Scientist: The target is cytochrome b5 heme-binding domain-containing protein, and the binder is an antibody Fv, numbered sequentially along each chain.
Target sequence: MERRLGAVELSKYNGRDEAPIYISVKGVVYDCSAAAEFYGPGASYHVFAGKEVSRCLAKMLISDEEANAGWCNLTEEHREALDEWSAKYNEKYPVVGRFLPDDQFEERGAAMEP
Starting binder, heavy (H:) and light (L:) chains: VH: QVQLVQSGPEVKKPGTSMKISCKASGFTFSKMIVQWVRQARGQRLEWIGWINAENGNTNYAQKFQERVTITRDMSTSTAYMELSSLRSEDTAVYYCAAAQGLGIRFHYWGQGTLVTVSS VL: DIQMTQSPSSLSASVGDRVTITCRASQSIVSFLNWYQQKPGRAPKLLIYAASKLESGVPSRFSGSGSGTDFTLTISSLQPEDFATYYCQQVNSLPFTFGQGTKLEIK

The two are predicted to dock like this:
Amino acid sequence: MERRLGAVELSKYNGRDEAPIYISVKGVVYDCSAAAEFYGPGASYHVFAGKEVSRCLAKMLISDEEANAGWCNLTEEHREALDEWSAKYNEKYPVVGRFLPDDQFEERGAAMEP
Amino acid sequence: QVQLVQSGPEVKKPGTSMKISCKASGFTFSKMIVQWVRQARGQRLEWIGWINAENGNTNYAQKFQERVTITRDMSTSTAYMELSSLRSEDTAVYYCAAAQGLGIRFHYWGQGTLVTVSS
Amino acid sequence: DIQMTQSPSSLSASVGDRVTITCRASQSIVSFLNWYQQKPGRAPKLLIYAASKLESGVPSRFSGSGSGTDFTLTISSLQPEDFATYYCQQVNSLPFTFGQGTKLEIK
Repeated sequence: MERRLGAVELSKYNGRDEAPIYISVKGVVYDCSAAAEFYGPGASYHVFAGKEVSRCLAKMLISDEEANAGWCNLTEEHREALDEWSAKYNEKYPVVGRFLPDDQFEERGAAMEP
Repeated sequence: QVQLVQSGPEVKKPGTSMKISCKASGFTFSKMIVQWVRQARGQRLEWIGWINAENGNTNYAQKFQERVTITRDMSTSTAYMELSSLRSEDTAVYYCAAAQGLGIRFHYWGQGTLVTVSS
Repeated sequence: DIQMTQSPSSLSASVGDRVTITCRASQSIVSFLNWYQQKPGRAPKLLIYAASKLESGVPSRFSGSGSGTDFTLTISSLQPEDFATYYCQQVNSLPFTFGQGTKLEIK
């Protein structure tokens, strides 16, 4: 049965206290625990751990300012980058399940710069 | 115009430390990851470590873990790399390099800093 | 650490030749590979990122291919300014490791 993880549940999987590291890209939740060197506590990309990061990857942002927000308003260039990153995550990491957006997910994204 | 400018060459004695600066201009510094690599004469490039400029988090190659410290100063848009307990084998040209965003597309390179370690 | 092995270590070629340089990783790096050109006394210049993406300002005669463990940099028609040493770098796993380089000499 496919797991569905909302933002609160996903945030528990951030590599702290021996938790697994889960990251959502294009609504697919990946187990990135084997890449703790990138995503673990204190590592350079730790800000992505336990979050939906489609906007961050699309816009090449190394912060979580645009995490957990819809990506429907991306430019064509950013959407192409997101699709490329999504393919790389799917090739590199096992799938855990799907991200379950909250009611404000798309509104948050629409309020952000494309 | 985007630019990384490194501090000048250094001559050091074994057992001392060195600290190289890498000043960024023409960037949004908080959106950068800065890597440090070195190259001894006639040798391959060797990765030392990197820093996320936004939050100061670092990773170091295991070989350097005990001797290297990478830091940054947000107010001056400058990254630093300090290497302690220098040996003659540390003689090399040291480079900083920066990537936009995600830290793997290293388009921007400093001019290099020659560090010579000799008695 | 992931070992990167380039071949050949050096080669000579004539202007106009097609040149192929290979890079092999000791384990899969997916497509997380950069190619650099370095001229004597100068910093490396990024040519190709993500195994096959041409960096801005790089002539189209340069191309990259491969995924997994085997990667190729190709120069389709060698020019005099292409005299340099070429390095691959994997950016899949820390530490990011470089190949030993391929020195390209123009006849």
Structures and outcomes here are all computed, not measured: plausible predictions from a structural model that nobody has verified. The first candidate is H:N57A, in CDR-H2. N57 packs on the target's G42 and hydrogen-bonds to the backbone of A43. Does the mutation strengthen or weaken the complex?

Colleague: Neither, by prediction; it stays comparable, so the starting design remains the current lead. A57 still packs on A43, but the hydrogen bond goes, and nearby H:N59 loses its hydrogen bonds to S44. Alanine has no polar group to replace what asparagine offered, yet the modelled cost is negligible.

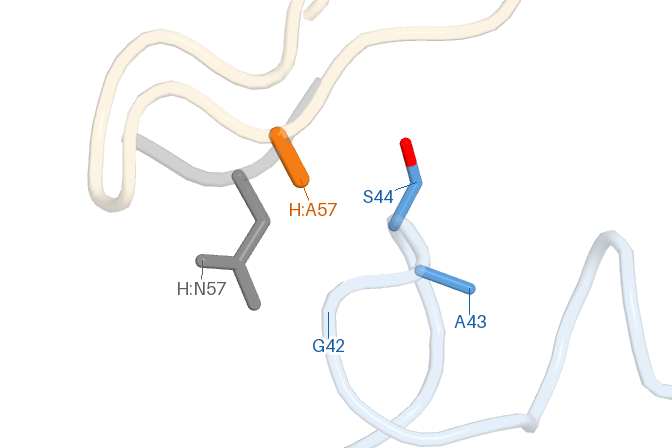
Close-up of H:N57A near the target's G42, A43 and S44, with the old side chain gray, the new one orange and the target's residues blue. Dashes in these pictures mark polar contacts in a single prediction; the description keeps to bonds found in a majority of the models.

Scientist: Next is H:I104F, in CDR-H3. I104 packs on W85, in one of the target's helices. What is the binding consequence?

Colleague: Reduced binding is predicted, and I104 stays. The model doesn't settle on a reliable placement for F104, so there are no new contacts to read. Phenylalanine is bulkier than isoleucine, and one inference is that the space beside W85 doesn't take the larger ring easily.

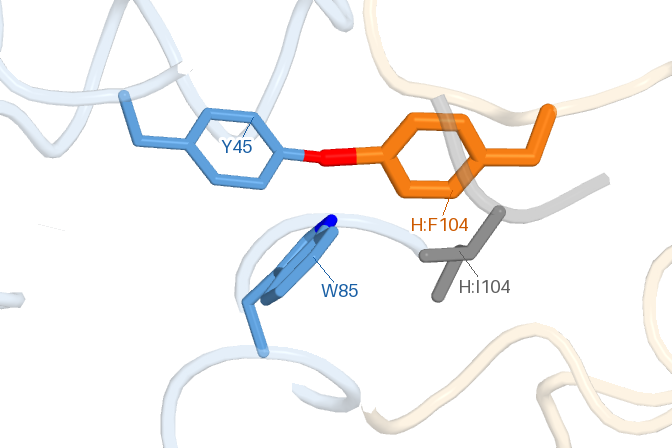
Close-up of H:I104F near the target's Y45 and W85.

Scientist: On the light chain, L:F32Y in CDR-L1. F32 packs on the target's W85 and K88. Does tyrosine make this a better or a worse binder?

Colleague: A much worse one, according to the prediction, so F32 is kept. Y32 has no trustworthy position in the model. The two side chains differ by a single hydroxyl, so the likely problem is a polar group added where the ring was packed.

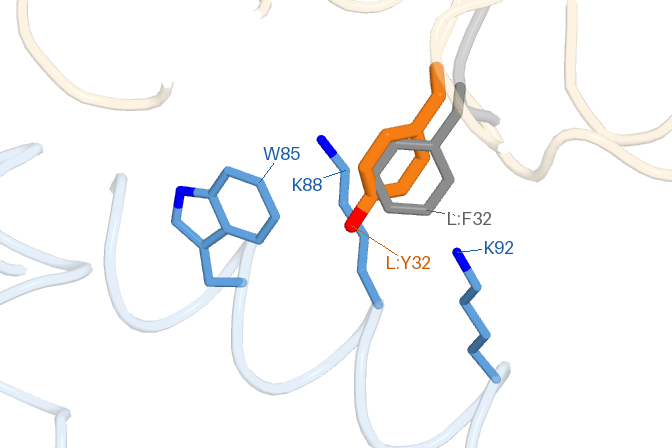
Close-up of L:F32Y near the target's W85, K88 and K92.

Scientist: H:I33F, in CDR-H1. I33 packs on the target's Y45 and I62, both in loops. Does phenylalanine strengthen or weaken the complex?

Colleague: It is predicted to strengthen it greatly, and H:I33F becomes the current lead. F33 packs on S44 and I62. Around it, H:N57 now hydrogen-bonds to S44 and to the backbone of G42, and H:L102 reaches L61. There are losses too: H:W50 lets go of S44, and H:N52 drops its hydrogen bond to the S44 backbone. My inference is that the larger aromatic side chain fills this loop surface better than isoleucine.

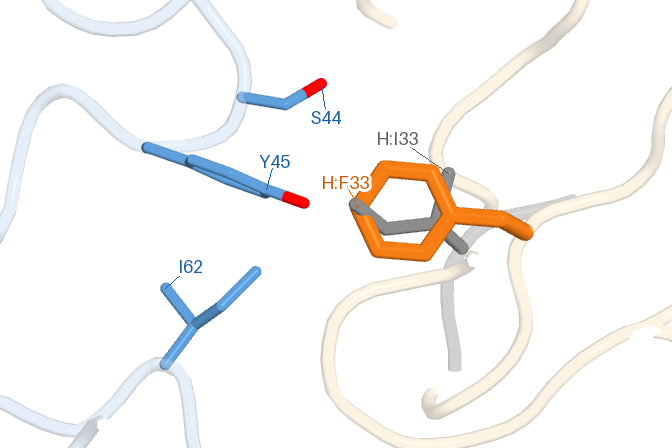
Close-up of H:I33F near the target's S44, Y45 and I62.

Scientist: With F33 in place, the next candidate is L:L94A, in CDR-L3. L94 packs on the target's E37 and F38. What does the mutation do to binding?

Colleague: Binding is expected to fall sharply, and L94 stays. A94 can't be placed with any certainty. Alanine is much smaller than leucine, so it probably leaves F38 without enough nonpolar cover.

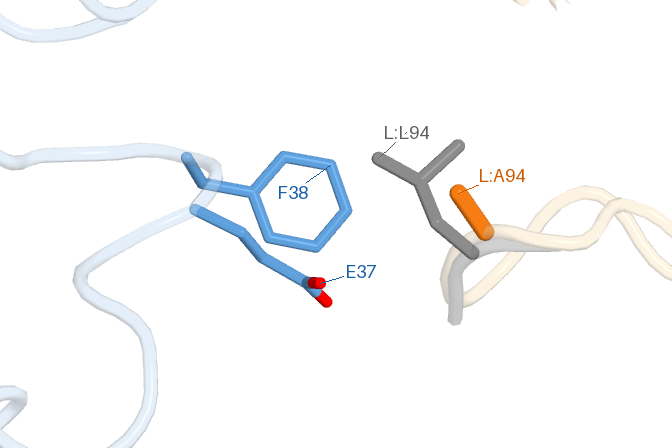
Close-up of L:L94A near the target's E37 and F38, with the variant laid onto the earlier design's pose.

Scientist: L:K53H, in CDR-L2. K53 forms a salt bridge with the target's E84. Is the histidine version a better or a worse binder?

Colleague: Worse, the model predicts, so the lysine is retained. H53 still hydrogen-bonds to E84, and L:S31 gains a hydrogen bond to K88, but L:F32 no longer packs on E84 and L:V30 leaves A87. Histidine is mostly uncharged at neutral pH, so it likely attracts the acidic E84 less than lysine does.

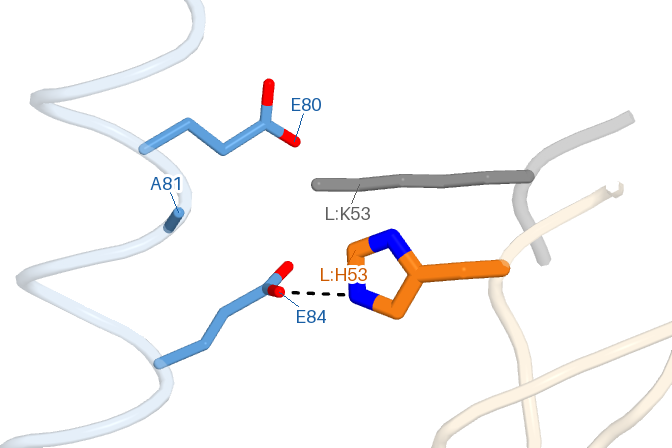
Close-up of L:K53H near the target's E80, A81 and E84.

Scientist: L:S31Y, in CDR-L1. S31 makes only glancing contact with the target's E84. Does tyrosine help or hurt the complex?

Colleague: It is predicted to weaken it severely; the current lead is unchanged. Y31 has no dependable pose. Serine is small and tyrosine is large, so crowding against the helix is a reasonable guess, though the contacts can't confirm it.

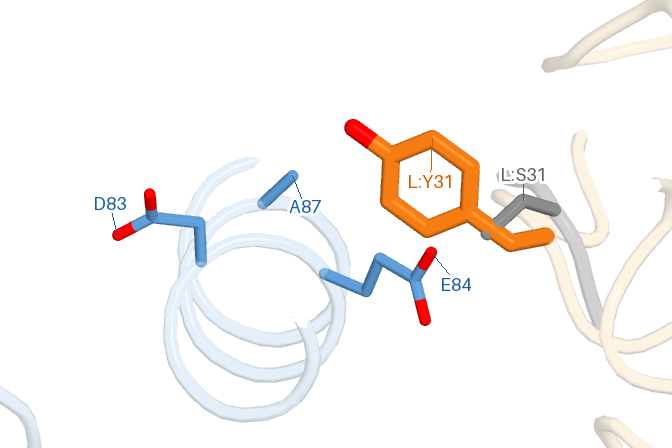
Close-up of L:S31Y near the target's D83, E84 and A87, with the variant laid onto the earlier design's pose.

Scientist: Back to CDR-L3 with L:L94F. The leucine's partners are still the target's E37 and F38. What is the consequence of putting an aromatic there?

Colleague: Much reduced binding, as predicted, and leucine remains. Yet F94 packs on both E37 and F38 and adds a backbone hydrogen bond to E37. Elsewhere, H:I104 loses M60, L:V30 loses A87, and H:N57 trades its hydrogen bond to S44 for one to the A43 backbone. Those shifts don't account for so large a drop, so I'd leave the cause open.

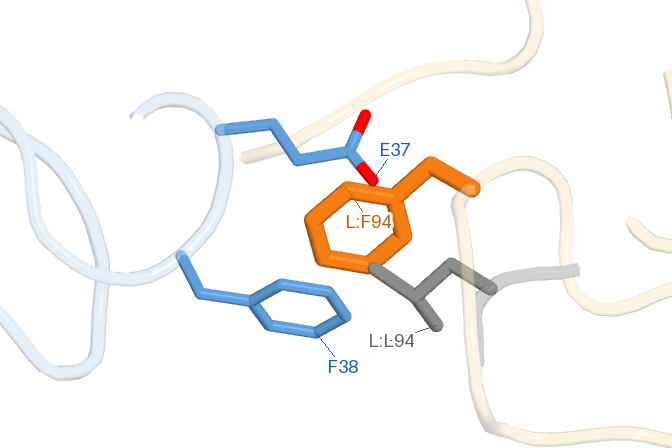
Close-up of L:L94F near the target's E37 and F38.

Scientist: L:V30I, in CDR-L1. V30 packs on the target's A87, K88 and E91, along one helix. Would isoleucine give a better or a worse binder?

Colleague: A worse one by prediction, so valine stays. I30 packs on K88 alone, with A87 and E91 dropped. The side chain is just one carbon larger and equally nonpolar, so the likely reason is a fit too close to absorb the extra bulk.

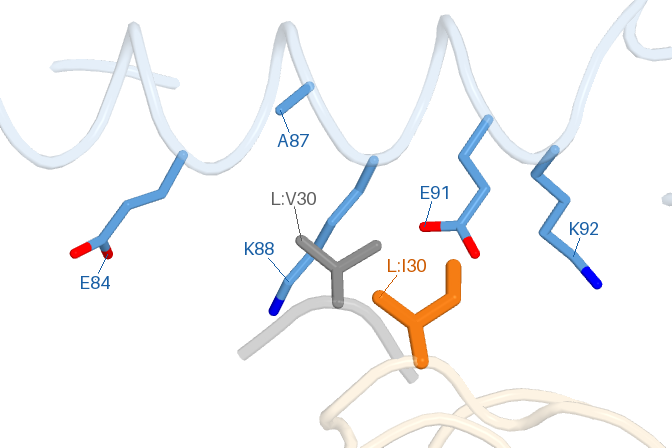
Close-up of L:V30I near the target's E84, A87, K88, E91 and K92.

Scientist: L:L94H is the next candidate at that CDR-L3 position, where leucine packs on the target's E37 and F38. Does histidine strengthen or weaken the complex?

Colleague: It is expected to weaken it a great deal, and it isn't carried forward. The model gives H94 no firm position. Histidine's ring is polar, so it is probably a poor substitute for leucine against F38.

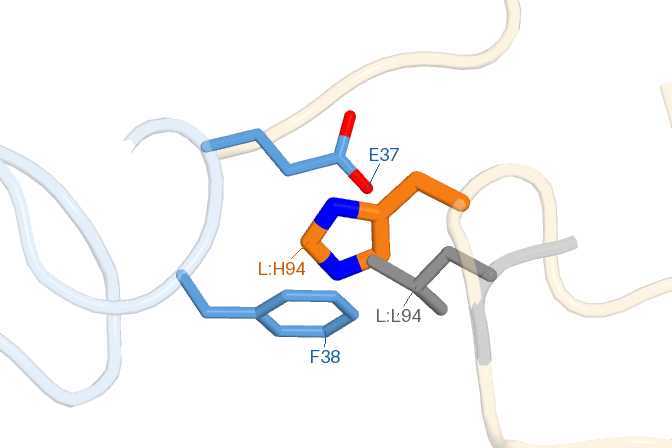
Close-up of L:L94H near the target's E37 and F38.

Scientist: And L:L94I, with the same leucine contacts to lose or keep? Summarise the effect on binding.

Colleague: Strongly reduced, in the model's estimate; leucine holds its place. I94 isn't placed reliably either. Isoleucine matches leucine in size and is similarly nonpolar, so neither property explains this. What differs is where the chain branches, which suggests that shape matters here.

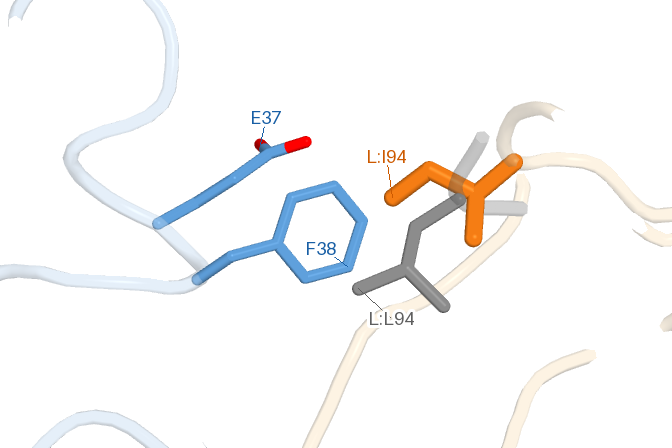
Close-up of L:L94I near the target's E37 and F38.

Scientist: L:S28Y, at the start of CDR-L1. S28 hydrogen-bonds to the target's E91. Is the tyrosine variant better or worse?

Colleague: Far worse, by prediction, and serine is kept. Y28 only grazes E91, and the hydrogen bond is gone. Tyrosine also has a hydroxyl, so the likelier difficulty is its bulk, which may keep it from meeting E91 as serine does.

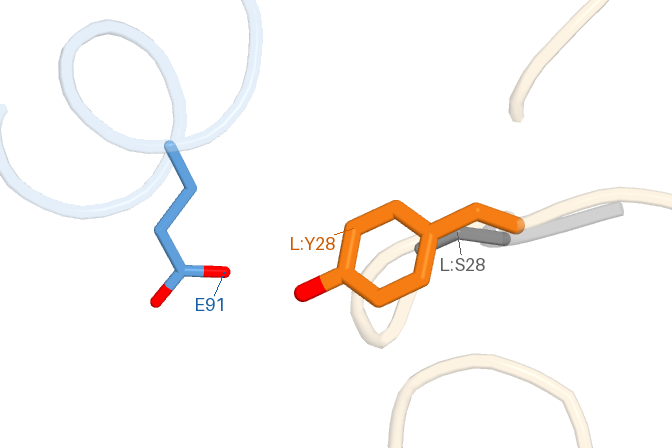
Close-up of L:S28Y near the target's E91, with the old binder laid onto the new pose.

Scientist: L:F32I, in CDR-L1. In the current lead, F32 packs on the target's E84, W85 and K88. Does isoleucine strengthen or weaken the complex?

Colleague: The prediction is a marked weakening, so F32 stays. I32 has no clear pose. Isoleucine is nonpolar but lacks an aromatic ring, and that flat face is probably what W85 and K88 lose.

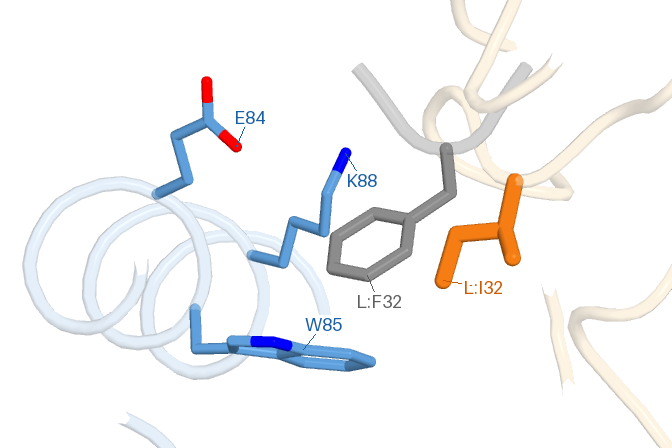
Close-up of L:F32I near the target's E84, W85 and K88.

Scientist: H:N52M, in CDR-H2. N52 packs on the target's S44. What does methionine do to binding?

Colleague: It is predicted to cut binding heavily, and asparagine is retained. M52 turns to I62 instead of S44. H:N57 gives up its hydrogen bond to S44 for one to the A43 backbone, while H:L102 gains L57. Methionine is nonpolar, so it likely suits the polar S44 less well than asparagine.

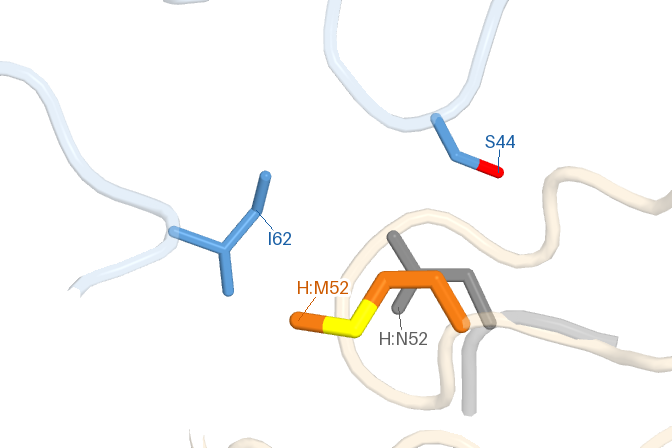
Close-up of H:N52M near the target's S44 and I62.

Scientist: H:N57A again, this time with F33 present. N57 now packs on the target's A43 and hydrogen-bonds to S44 and to the backbones of G42 and S44. Is this a better or a worse binder?

Colleague: A better one, the model predicts, and H:I33F/H:N57A becomes the current lead. A57 packs on A43 and S44. H:N52 now hydrogen-bonds to the S44 backbone, H:N55 to the A43 backbone, and H:L102 packs on L57. Those neighbours plausibly make up for the hydrogen bonds N57 gives up. The same mutation was neutral beside I33, so its value seems to depend on its surroundings.

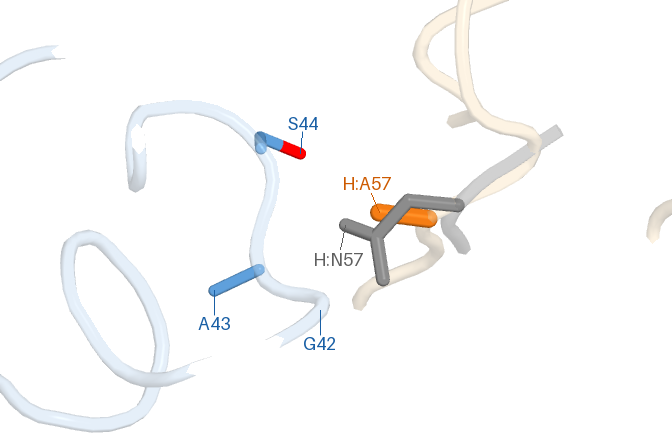
Close-up of H:N57A near the target's G42, A43 and S44.

Scientist: L:F32W, in CDR-L1, where phenylalanine packs on the target's E84, W85 and K88. Does the larger aromatic strengthen or weaken the complex?

Colleague: It is computed to weaken it badly, so phenylalanine stays. W32 keeps W85 and K88 but loses E84. H:N55 also loses its hydrogen bond to the A43 backbone, and L:S93 its hydrogen bond to K92. An aromatic ring alone evidently isn't enough in the model; tryptophan is probably too big.

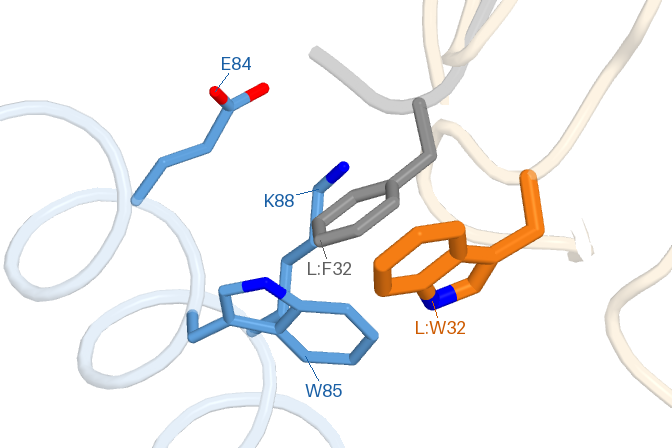
Close-up of L:F32W near the target's E84, W85 and K88.

Scientist: L:S93D, in CDR-L3. S93 hydrogen-bonds to the target's K92. Summarise the consequence of making it acidic.

Colleague: Enhanced binding is predicted, and L:S93D joins the current lead. D93 forms a salt bridge with K92, while H:L102 loses L57. Opposite charges attract, which likely makes aspartate the stronger partner for that lysine.

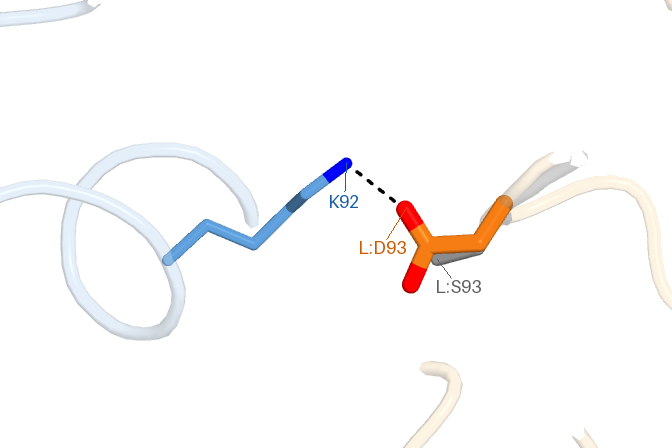
Close-up of L:S93D near the target's K92.

Scientist: Which design comes out best overall?

Colleague: H:I33F/H:N57A/L:S93D, predicted to bind far better than the starting design.
Final binder, heavy and light chains: VH: QVQLVQSGPEVKKPGTSMKISCKASGFTFSKMFVQWVRQARGQRLEWIGWINAENGATNYAQKFQERVTITRDMSTSTAYMELSSLRSEDTAVYYCAAAQGLGIRFHYWGQGTLVTVSS VL: DIQMTQSPSSLSASVGDRVTITCRASQSIVSFLNWYQQKPGRAPKLLIYAASKLESGVPSRFSGSGSGTDFTLTISSLQPEDFATYYCQQVNDLPFTFGQGTKLEIK

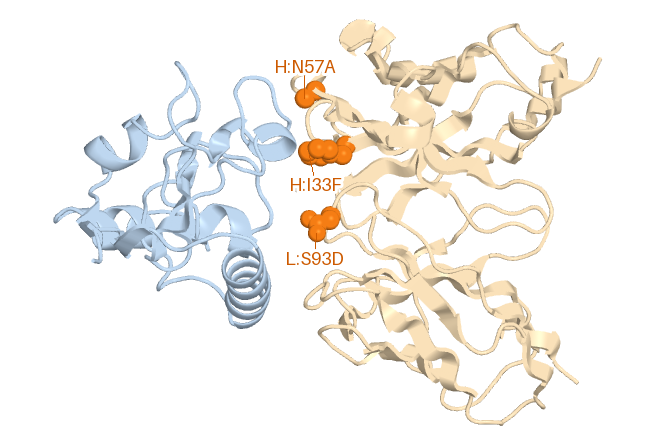
The whole final complex, with the target pale blue, the binder pale orange and the side chains that differ from the start shown as orange spheres.

Scientist: So what does this target want from a binder?

Colleague: The predictions favor a heavy chain that covers the target's loops and a light chain that fits closely along its helices. At H:33, a large aromatic is favored against S44, Y45 and I62. H:52 wants a polar asparagine near S44, not methionine. H:57 can be a small alanine, with a clear benefit only once F33 is present. In CDR-H3, L102 packs across F48, M60, L61, I62 and W85, though no mutation tests it; I104 is preferred to phenylalanine beside W85.

On the light chain, F32 is favored over tyrosine, isoleucine and tryptophan, so that site seems to need a nonpolar aromatic of just that size. L94 beats alanine, phenylalanine, histidine and isoleucine next to F38; leucine is the safe choice, even if the contacts don't fully say why. V30 should stay no larger than valine, and S28 and S31 should stay small, since tyrosine is predicted to be costly at both.

Charge should be matched: a lysine at L:53 for E84, an aspartate at L:93 for K92. What to avoid is extra bulk along the light-chain side of the helices, and polar groups where F32 and L94 pack.